Substitutions in an antibody Fv against Staphylococcus aureus SAV0488

The site on UPF0213 protein SAV0488 from Staphylococcus aureus poses a mixed chemical problem: a binder must cover exposed leucine and tyrosine side chains while accommodating the lysines, arginines and glutamates among them. All structures and binding changes described here are computational predictions, not experimental observations.

Target sequence: MDSHFVYIVKCSDGSLYTGYAKDVNARVEKHNRGQGAKYTKVRRPVHLVYQEMYETKSEALKREYEIKTYTRQKKLRLIKER

Starting Fv: VH: EVQLVESGGGLVQPGGSLRLSCAASGFTFSDSAMNWVRQAPGKGLEWVGQILDEYYIYTTHYAESVKGRFTISRDDSKNSLYLQMNSLKTEDTAVYYCARMSLLNPEDPDYWGQGTTVTVSS VL: DIVMTQTPLSLSVTPGQPASISCKSSQSLVMDNGNDNLNWVLQKPGQSPQRLIYEASNRDSGVPDRFSGSGSGTDFTLKISRVEAEDVGVYYCMQMGLVHTFGQGTKLEIK

Here is the predicted structure of the unmutated complex.
Amino acid sequence: MDSHFVYIVKCSDGSLYTGYAKDVNARVEKHNRGQGAKYTKVRRPVHLVYQEMYETKSEALKREYEIKTYTRQKKLRLIKER
Amino acid sequence: EVQLVESGGGLVQPGGSLRLSCAASGFTFSDSAMNWVRQAPGKGLEWVGQILDEYYIYTTHYAESVKGRFTISRDDSKNSLYLQMNSLKTEDTAVYYCARMSLLNPEDPDYWGQGTTVTVSS
Amino acid sequence: DIVMTQTPLSLSVTPGQPASISCKSSQSLVMDNGNDNLNWVLQKPGQSPQRLIYEASNRDSGVPDRFSGSGSGTDFTLKISRVEAEDVGVYYCMQMGLVHTFGQGTKLEIK
Repeated sequence: MDSHFVYIVKCSDGSLYTGYAKDVNARVEKHNRGQGAKYTKVRRPVHLVYQEMYETKSEALKREYEIKTYTRQKKLRLIKER
Repeated sequence: EVQLVESGGGLVQPGGSLRLSCAASGFTFSDSAMNWVRQAPGKGLEWVGQILDEYYIYTTHYAESVKGRFTISRDDSKNSLYLQMNSLKTEDTAVYYCARMSLLNPEDPDYWGQGTTVTVSS
Repeated sequence: DIVMTQTPLSLSVTPGQPASISCKSSQSLVMDNGNDNLNWVLQKPGQSPQRLIYEASNRDSGVPDRFSGSGSGTDFTLKISRVEAEDVGVYYCMQMGLVHTFGQGTKLEIK
């Protein structure tokens, strides 16, 4: 059984970052070490506020793109309604 | 120099099918989300659909007006974008543009072809 | 779907005078980085569309500085400080997402 996650972290400036990972906790730690993404490196610390699990990488990547297209308001609504 | 060249337009009867092609050059096609946009005679622009790059598994999205009838595909080895149009209606009559639009990297320029004309008429 | 509403739908301007076009979206277009997902596109007579402005206020390369975009959230404006003959055409606002949507267009003509 494979687990593939789409996640959202909240950055130090209050912005939201959407990503894909097989191990969300390890990925968040990588962000906080400054080894994750350019966007999050300068906005540390970050913390997990949302995740979804999928059985395939394909499903997860499609969802990641969808969430990346959301406005901030729509992302906040998604996080609240989980 | 960037070029997008559409082809395959023509006259077709309602209920018929037509396949449009778009040949791309001058940019990295395989890294680009590609779009079809149409314009009916005397009307405004209407987005038809898009196809994402390989990283996003060539995922497609469609306007409701064409969903289930139109299929977008691409062949990165040929730098080509395609639009398969089935069950055509008179309201599908339009100039069809091939376009590169970058949502995730908005500072990248848009590219547009010259368009190809599809006429759906009895 | 996000609805984009433009006003006016038609505009006739004396050369050298300013022009202003409004675009309203049915939902906020503010993204996570604080920028707005709002583009302005011009289609000159007999030509393919071309983008002028991205993220509400950033001019594309080669676009004259007499064009400026402003606004945030749901209300956006494109201004042309001094209209020239080459500016004739139809102006569209557009948002991008899983589904992209255009405004109805504003036809700009010279008196």

The prefixes H: and L: mark the binder's heavy and light chains, and unprefixed residues belong to the target. Numbering is sequential along each chain. Each trial modifies the template, the best design so far.

Trial 1 makes H:I57A/H:T59Y in CDR-H2, where the isoleucine contacts Ser58 and Leu61 and the threonine contacts Lys62. Predicted binding is about the same, so the template stands. H:Tyr59 meets Lys62 and hydrogen-bonds to Glu66, but H:Ala57 only grazes the target and H:His61 loses Tyr65. Gains and losses may cancel.

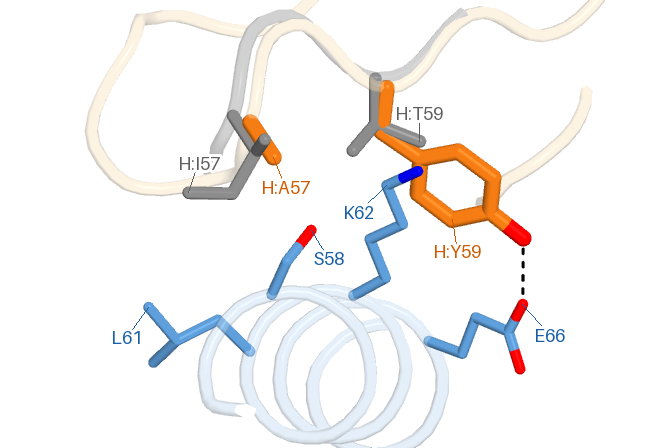
H:I57A/H:T59Y near Ser58, Leu61, Lys62 and Glu66, with old side chains gray, new ones orange and target residues blue. Throughout, dashed lines are the polar contacts of just the one model drawn; the discussion ignores those that don't recur across predictions.

Trial 2 introduces L:V30K in CDR-L1, at a residue whose backbone hydrogen-bonds to that of Arg72. The variant comes out slightly ahead in the prediction and becomes the template. Lysine keeps that bond and adds nothing, so the contacts do not explain the gain.

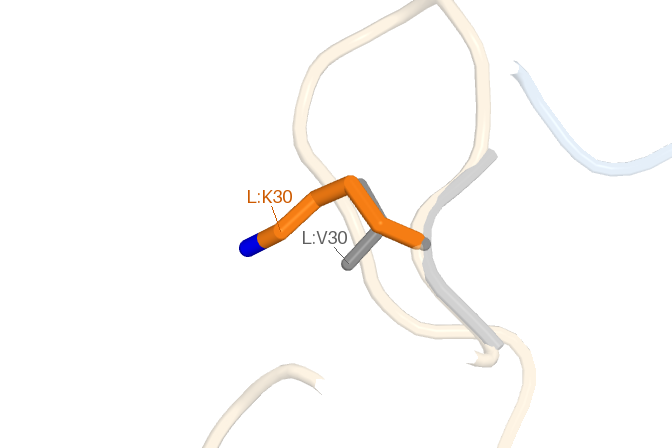
L:V30K, with no target residue near enough to draw.

Trial 3 combines H:D31S/H:T59W. The CDR-H1 aspartate has no stable contact, and the threonine lies against Lys62. The calculation favors the pair, and both are carried forward. H:Trp59 spans Lys62 and Tyr65, while H:His61 loses Tyr65. The broad indole plausibly covers this helix better, although the two substitutions are not separated.

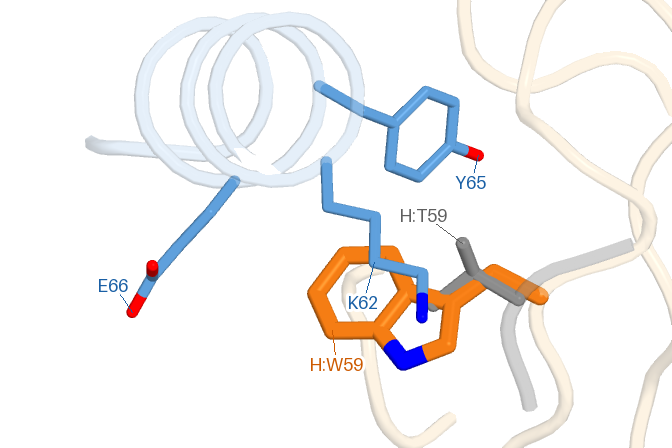
H:T59W with Lys62, Tyr65 and Glu66.

Trial 4 applies L:L98S to a CDR-L3 leucine resting on Tyr65 and Glu66. The result is a far poorer predicted binder and is dropped. Serine retains only Tyr65, and the heavy chain loses contacts with Leu61, Tyr65 and Thr69. New hydrogen bonds from H:Gln50 and H:Tyr55 apparently cannot replace the nonpolar packing.

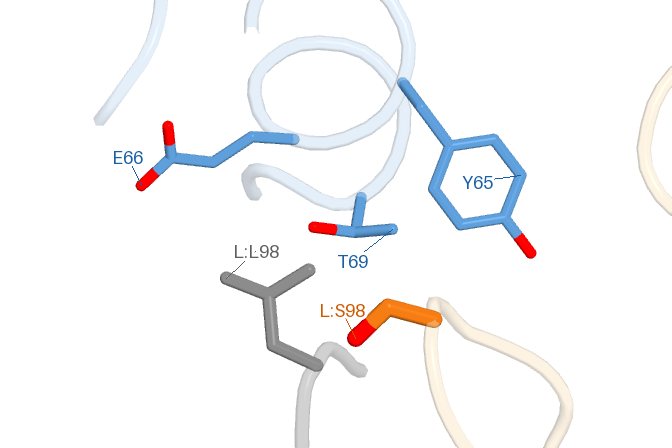
L:L98S with Tyr65, Glu66 and Thr69.

In trial 5, H:L104I alters a CDR-H3 leucine that touches Tyr65 and Lys68. It falls slightly behind in the prediction and is not kept. Isoleucine loses Lys68, though L:Asp32 gains a salt bridge to Arg72. Branching nearer the backbone probably fits this spot less well.

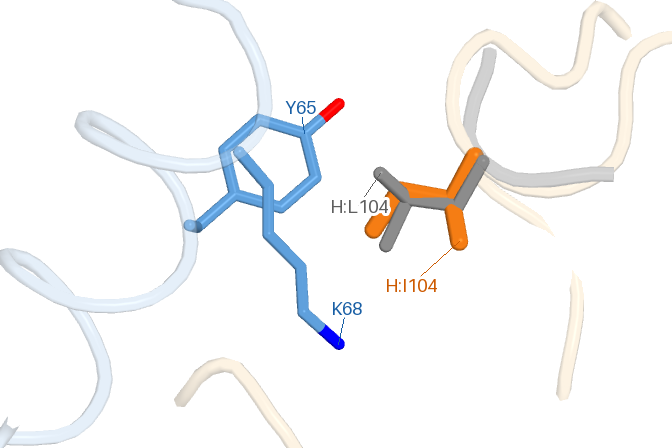
H:L104I with Tyr65 and Lys68.

Trial 6 makes H:I57L/H:W59T/L:D32E. In the template, H:Ile57 touches Ser58, H:Trp59 covers Lys62 and Tyr65, and L:Asp32 of CDR-L1 contacts Leu16 and forms a salt bridge with Lys75. The set is disfavored by the calculation and discarded. H:Leu57 adds Leu61, and L:Glu32 hydrogen-bonds to the Leu16 backbone and pairs with both Arg72 and Lys75. H:Thr59, however, only brushes Lys62. Losing the indole is a likely cost, though it is not isolated here.

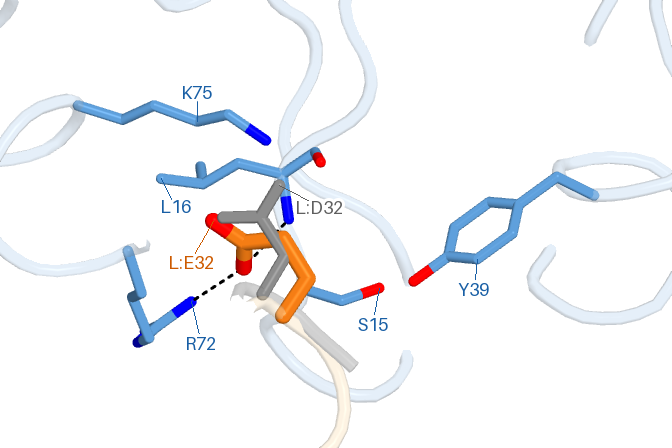
L:D32E with Ser15, Leu16, Tyr39, Arg72 and Lys75.

Trial 7 tests H:D53N/L:D32E. The CDR-H2 aspartate has no lasting contact, while the light-chain one meets Leu16 and Lys75. The prediction is essentially level, and the template stays. H:Asn53 finds no partner, and L:Glu32 again bonds to Leu16, Arg72 and Lys75. Extra polar bonds may do little more than repay the cost of displacing water.

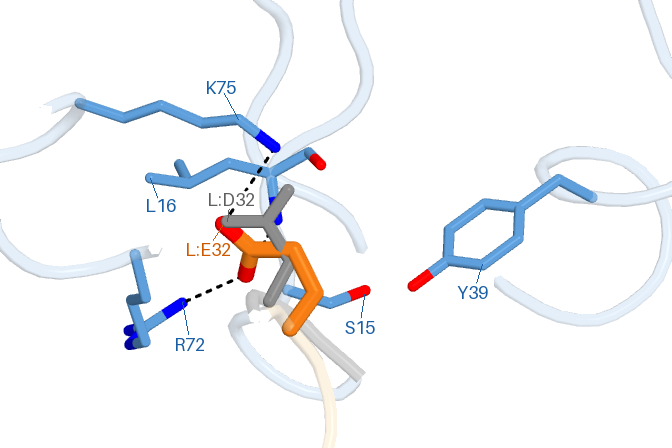
L:D32E beside Ser15, Leu16, Tyr39, Arg72 and Lys75.

Trial 8, H:W59E, replaces the indole lying across Lys62 and Tyr65. This gives a poorer predicted binder, so tryptophan remains. Glutamate forms a salt bridge with Lys62 but gives up Tyr65, and L:Met31 loses Tyr70. This single substitution suggests that broad coverage matters more here than complementary charge.

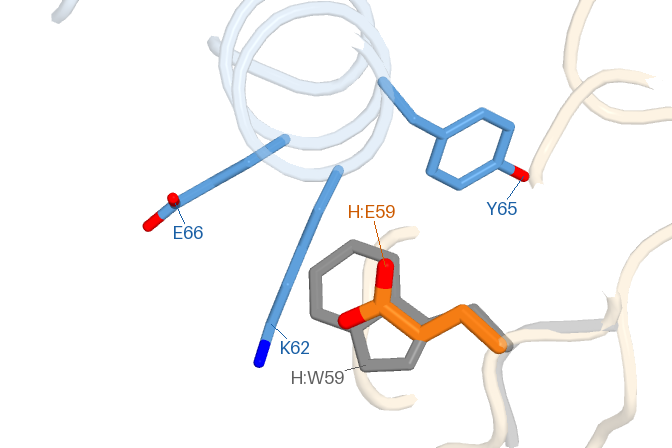
H:W59E with Lys62, Tyr65 and Glu66.

Trial 9 places H:L103T in CDR-H3, where leucine contacts Thr69. The calculation has no real preference, and the template is retained. Threonine only skims Tyr65 and Thr69, while H:Ile57 gains Lys62 and L:Asp32 pairs with Arg72. Either the leucine contributes little or these gains offset its loss.

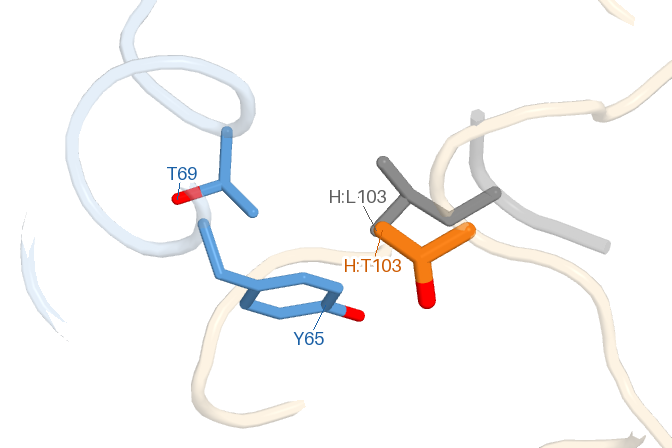
H:L103T with Tyr65 and Thr69.

Trial 10 makes H:A33F/L:D32E, changing a CDR-H1 alanine without stable contacts and the aspartate at Leu16 and Lys75. Predicted binding hardly moves, and neither is adopted. The phenylalanine reaches Tyr65, and the glutamate bonds to the Leu16 backbone and pairs with Arg72. Tyr65 may already be too well covered for another ring to help.

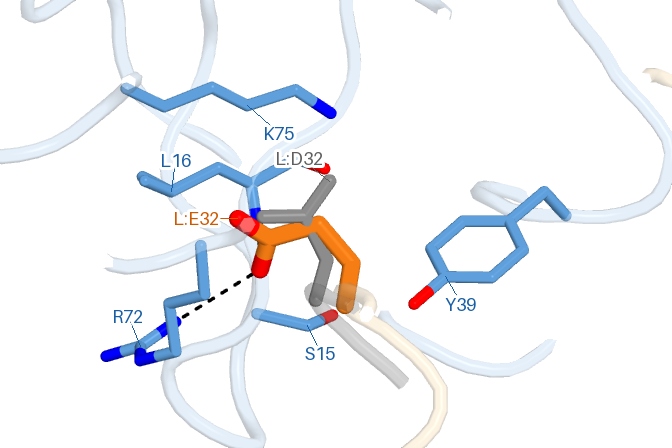
L:D32E among Ser15, Leu16, Tyr39, Arg72 and Lys75.

Trial 11 combines H:S32A/L:D32E/L:V99T. Of the original residues, only the aspartate steadily engages the target, at Leu16 and Lys75. The variant comes out behind in the prediction and is set aside. L:Glu32 bonds to Leu16, Tyr39 and Arg72, and the other two still lack contacts. H:Leu104 loses Lys68 and L:Met31 loses Tyr70, suggesting an indirect cost that cannot be assigned to one substitution.

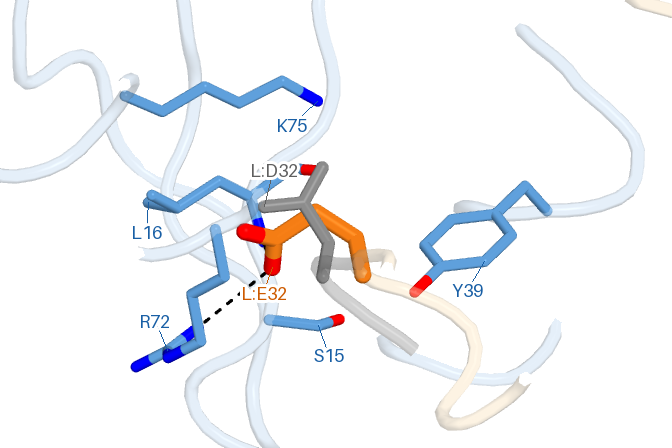
L:D32E near Ser15, Leu16, Tyr39, Arg72 and Lys75.

Trial 12, H:L104Y, returns to the leucine against Tyr65 and Lys68. The calculation strongly disfavors it, and leucine stays. Tyrosine touches the same two residues, so the contacts offer no explanation. Together with the isoleucine result, this suggests a preference for leucine's particular shape.

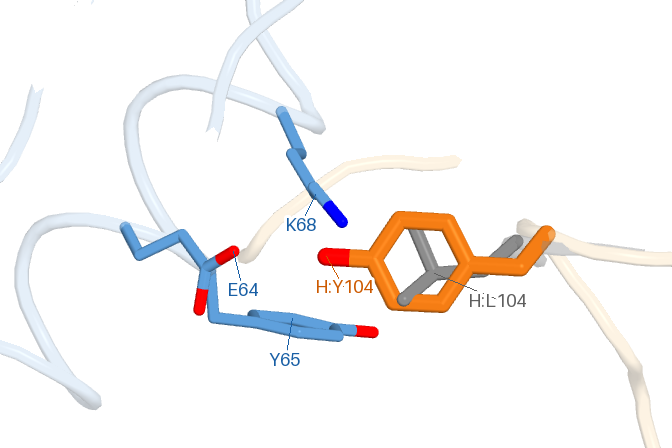
H:L104Y with Glu64, Tyr65 and Lys68.

Trial 13 makes L:D32E/L:D36S/L:V99T. L:Asp32 contacts Leu16 and Lys75, whereas L:Asp36 in CDR-L1 and L:Val99 in CDR-L3 have no stable partners. The variant is a slightly better predicted binder and becomes the template. L:Glu32 touches Ser15, bonds to the Leu16 backbone and pairs with Arg72 and Lys75, while L:Asn33 gains a hydrogen bond to Tyr39. L:Ser36 and L:Thr99 make no steady contact. Because earlier sets containing L:D32E bring no gain, the serine may help settle the loop, but its role is not isolated.

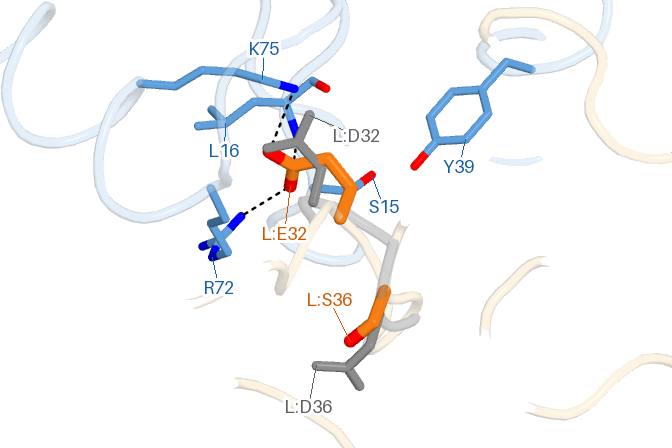
L:D32E/L:D36S with Ser15, Leu16, Tyr39, Arg72 and Lys75.

Trial 14 applies L:L29D to a CDR-L1 leucine in marginal contact with Thr71. It is disfavored by the calculation and dropped. Aspartate makes no stable contact and the binder shifts, gaining some polar bonds but losing the L:Lys30 backbone bond to Arg72 and contacts with Tyr70 and Leu61. The leucine probably supports the loop in a way that a charged residue cannot.

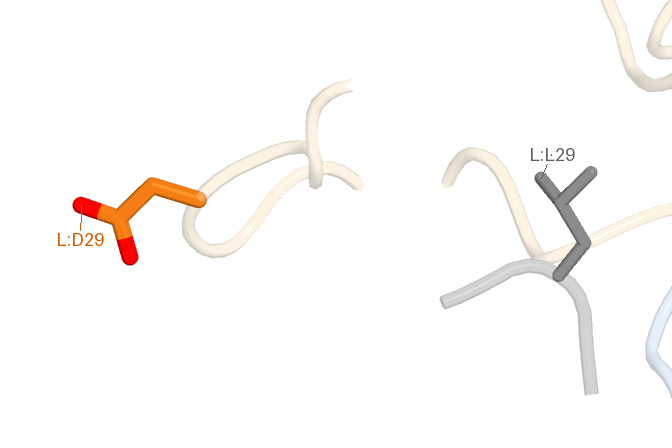
L:L29D, with the old binder overlaid on the new pose and no target residue near enough to draw.

Trial 15 tests H:A33F/H:P109E, in CDR-H1 and CDR-H3, where neither original residue holds a target contact. The prediction is about even, leaving the template unchanged. H:Phe33 again reaches Tyr65, H:Glu109 has no partner, H:Tyr56 bonds to Glu64, and H:Leu103 trades Thr69 for Tyr65. More contact around Tyr65 again seems to add little.

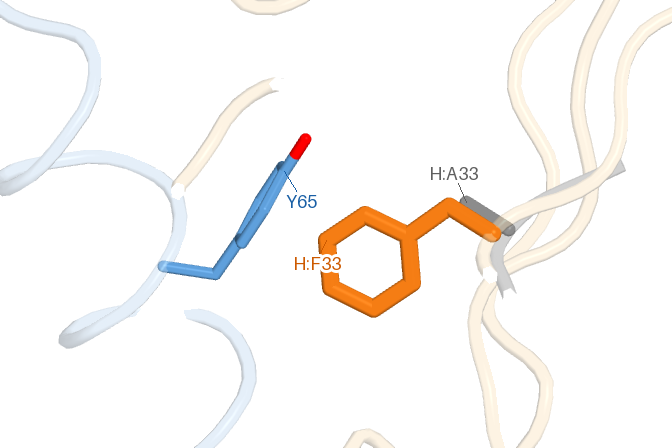
H:A33F with Tyr65.

The best design is the trial 13 template, carrying H:D31S/H:T59W/L:V30K/L:D32E/L:D36S/L:V99T. It is a far better predicted binder than the starting Fv, and its interface is modelled with confidence.

Final Fv: VH: EVQLVESGGGLVQPGGSLRLSCAASGFTFSSSAMNWVRQAPGKGLEWVGQILDEYYIYWTHYAESVKGRFTISRDDSKNSLYLQMNSLKTEDTAVYYCARMSLLNPEDPDYWGQGTTVTVSS VL: DIVMTQTPLSLSVTPGQPASISCKSSQSLKMENGNSNLNWVLQKPGQSPQRLIYEASNRDSGVPDRFSGSGSGTDFTLKISRVEAEDVGVYYCMQMGLTHTFGQGTKLEIK

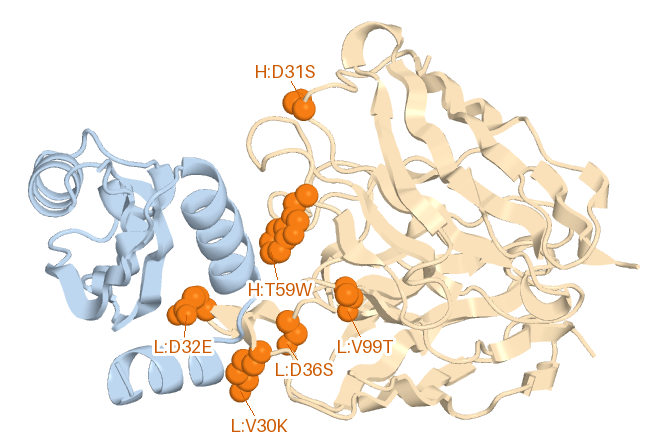
The final complex, with the target pale blue, the binder pale orange and side chains that differ from the start as orange spheres.

Against this target, the predictions favor well-fitted nonpolar coverage of the helix around Tyr65. That means tryptophan at H:59 and leucines at H:104 and L:98, alongside H:Leu52, H:Tyr55, H:Tyr56 and H:Ile57, which together meet Ser58, Leu61 and Tyr65. CDR-L1 supplies the polar contacts: a backbone bond from L:30 to Arg72, an acidic side chain at L:32 facing Arg72 and Lys75, and L:Asn33 at Tyr39, with L:Leu29 probably supporting the loop. The predictions disfavor replacing H:Trp59, L:Leu98 or L:Leu29 with smaller polar or charged residues, and reshaping H:Leu104. They also caution against trading close packing for an extra hydrogen bond or salt bridge.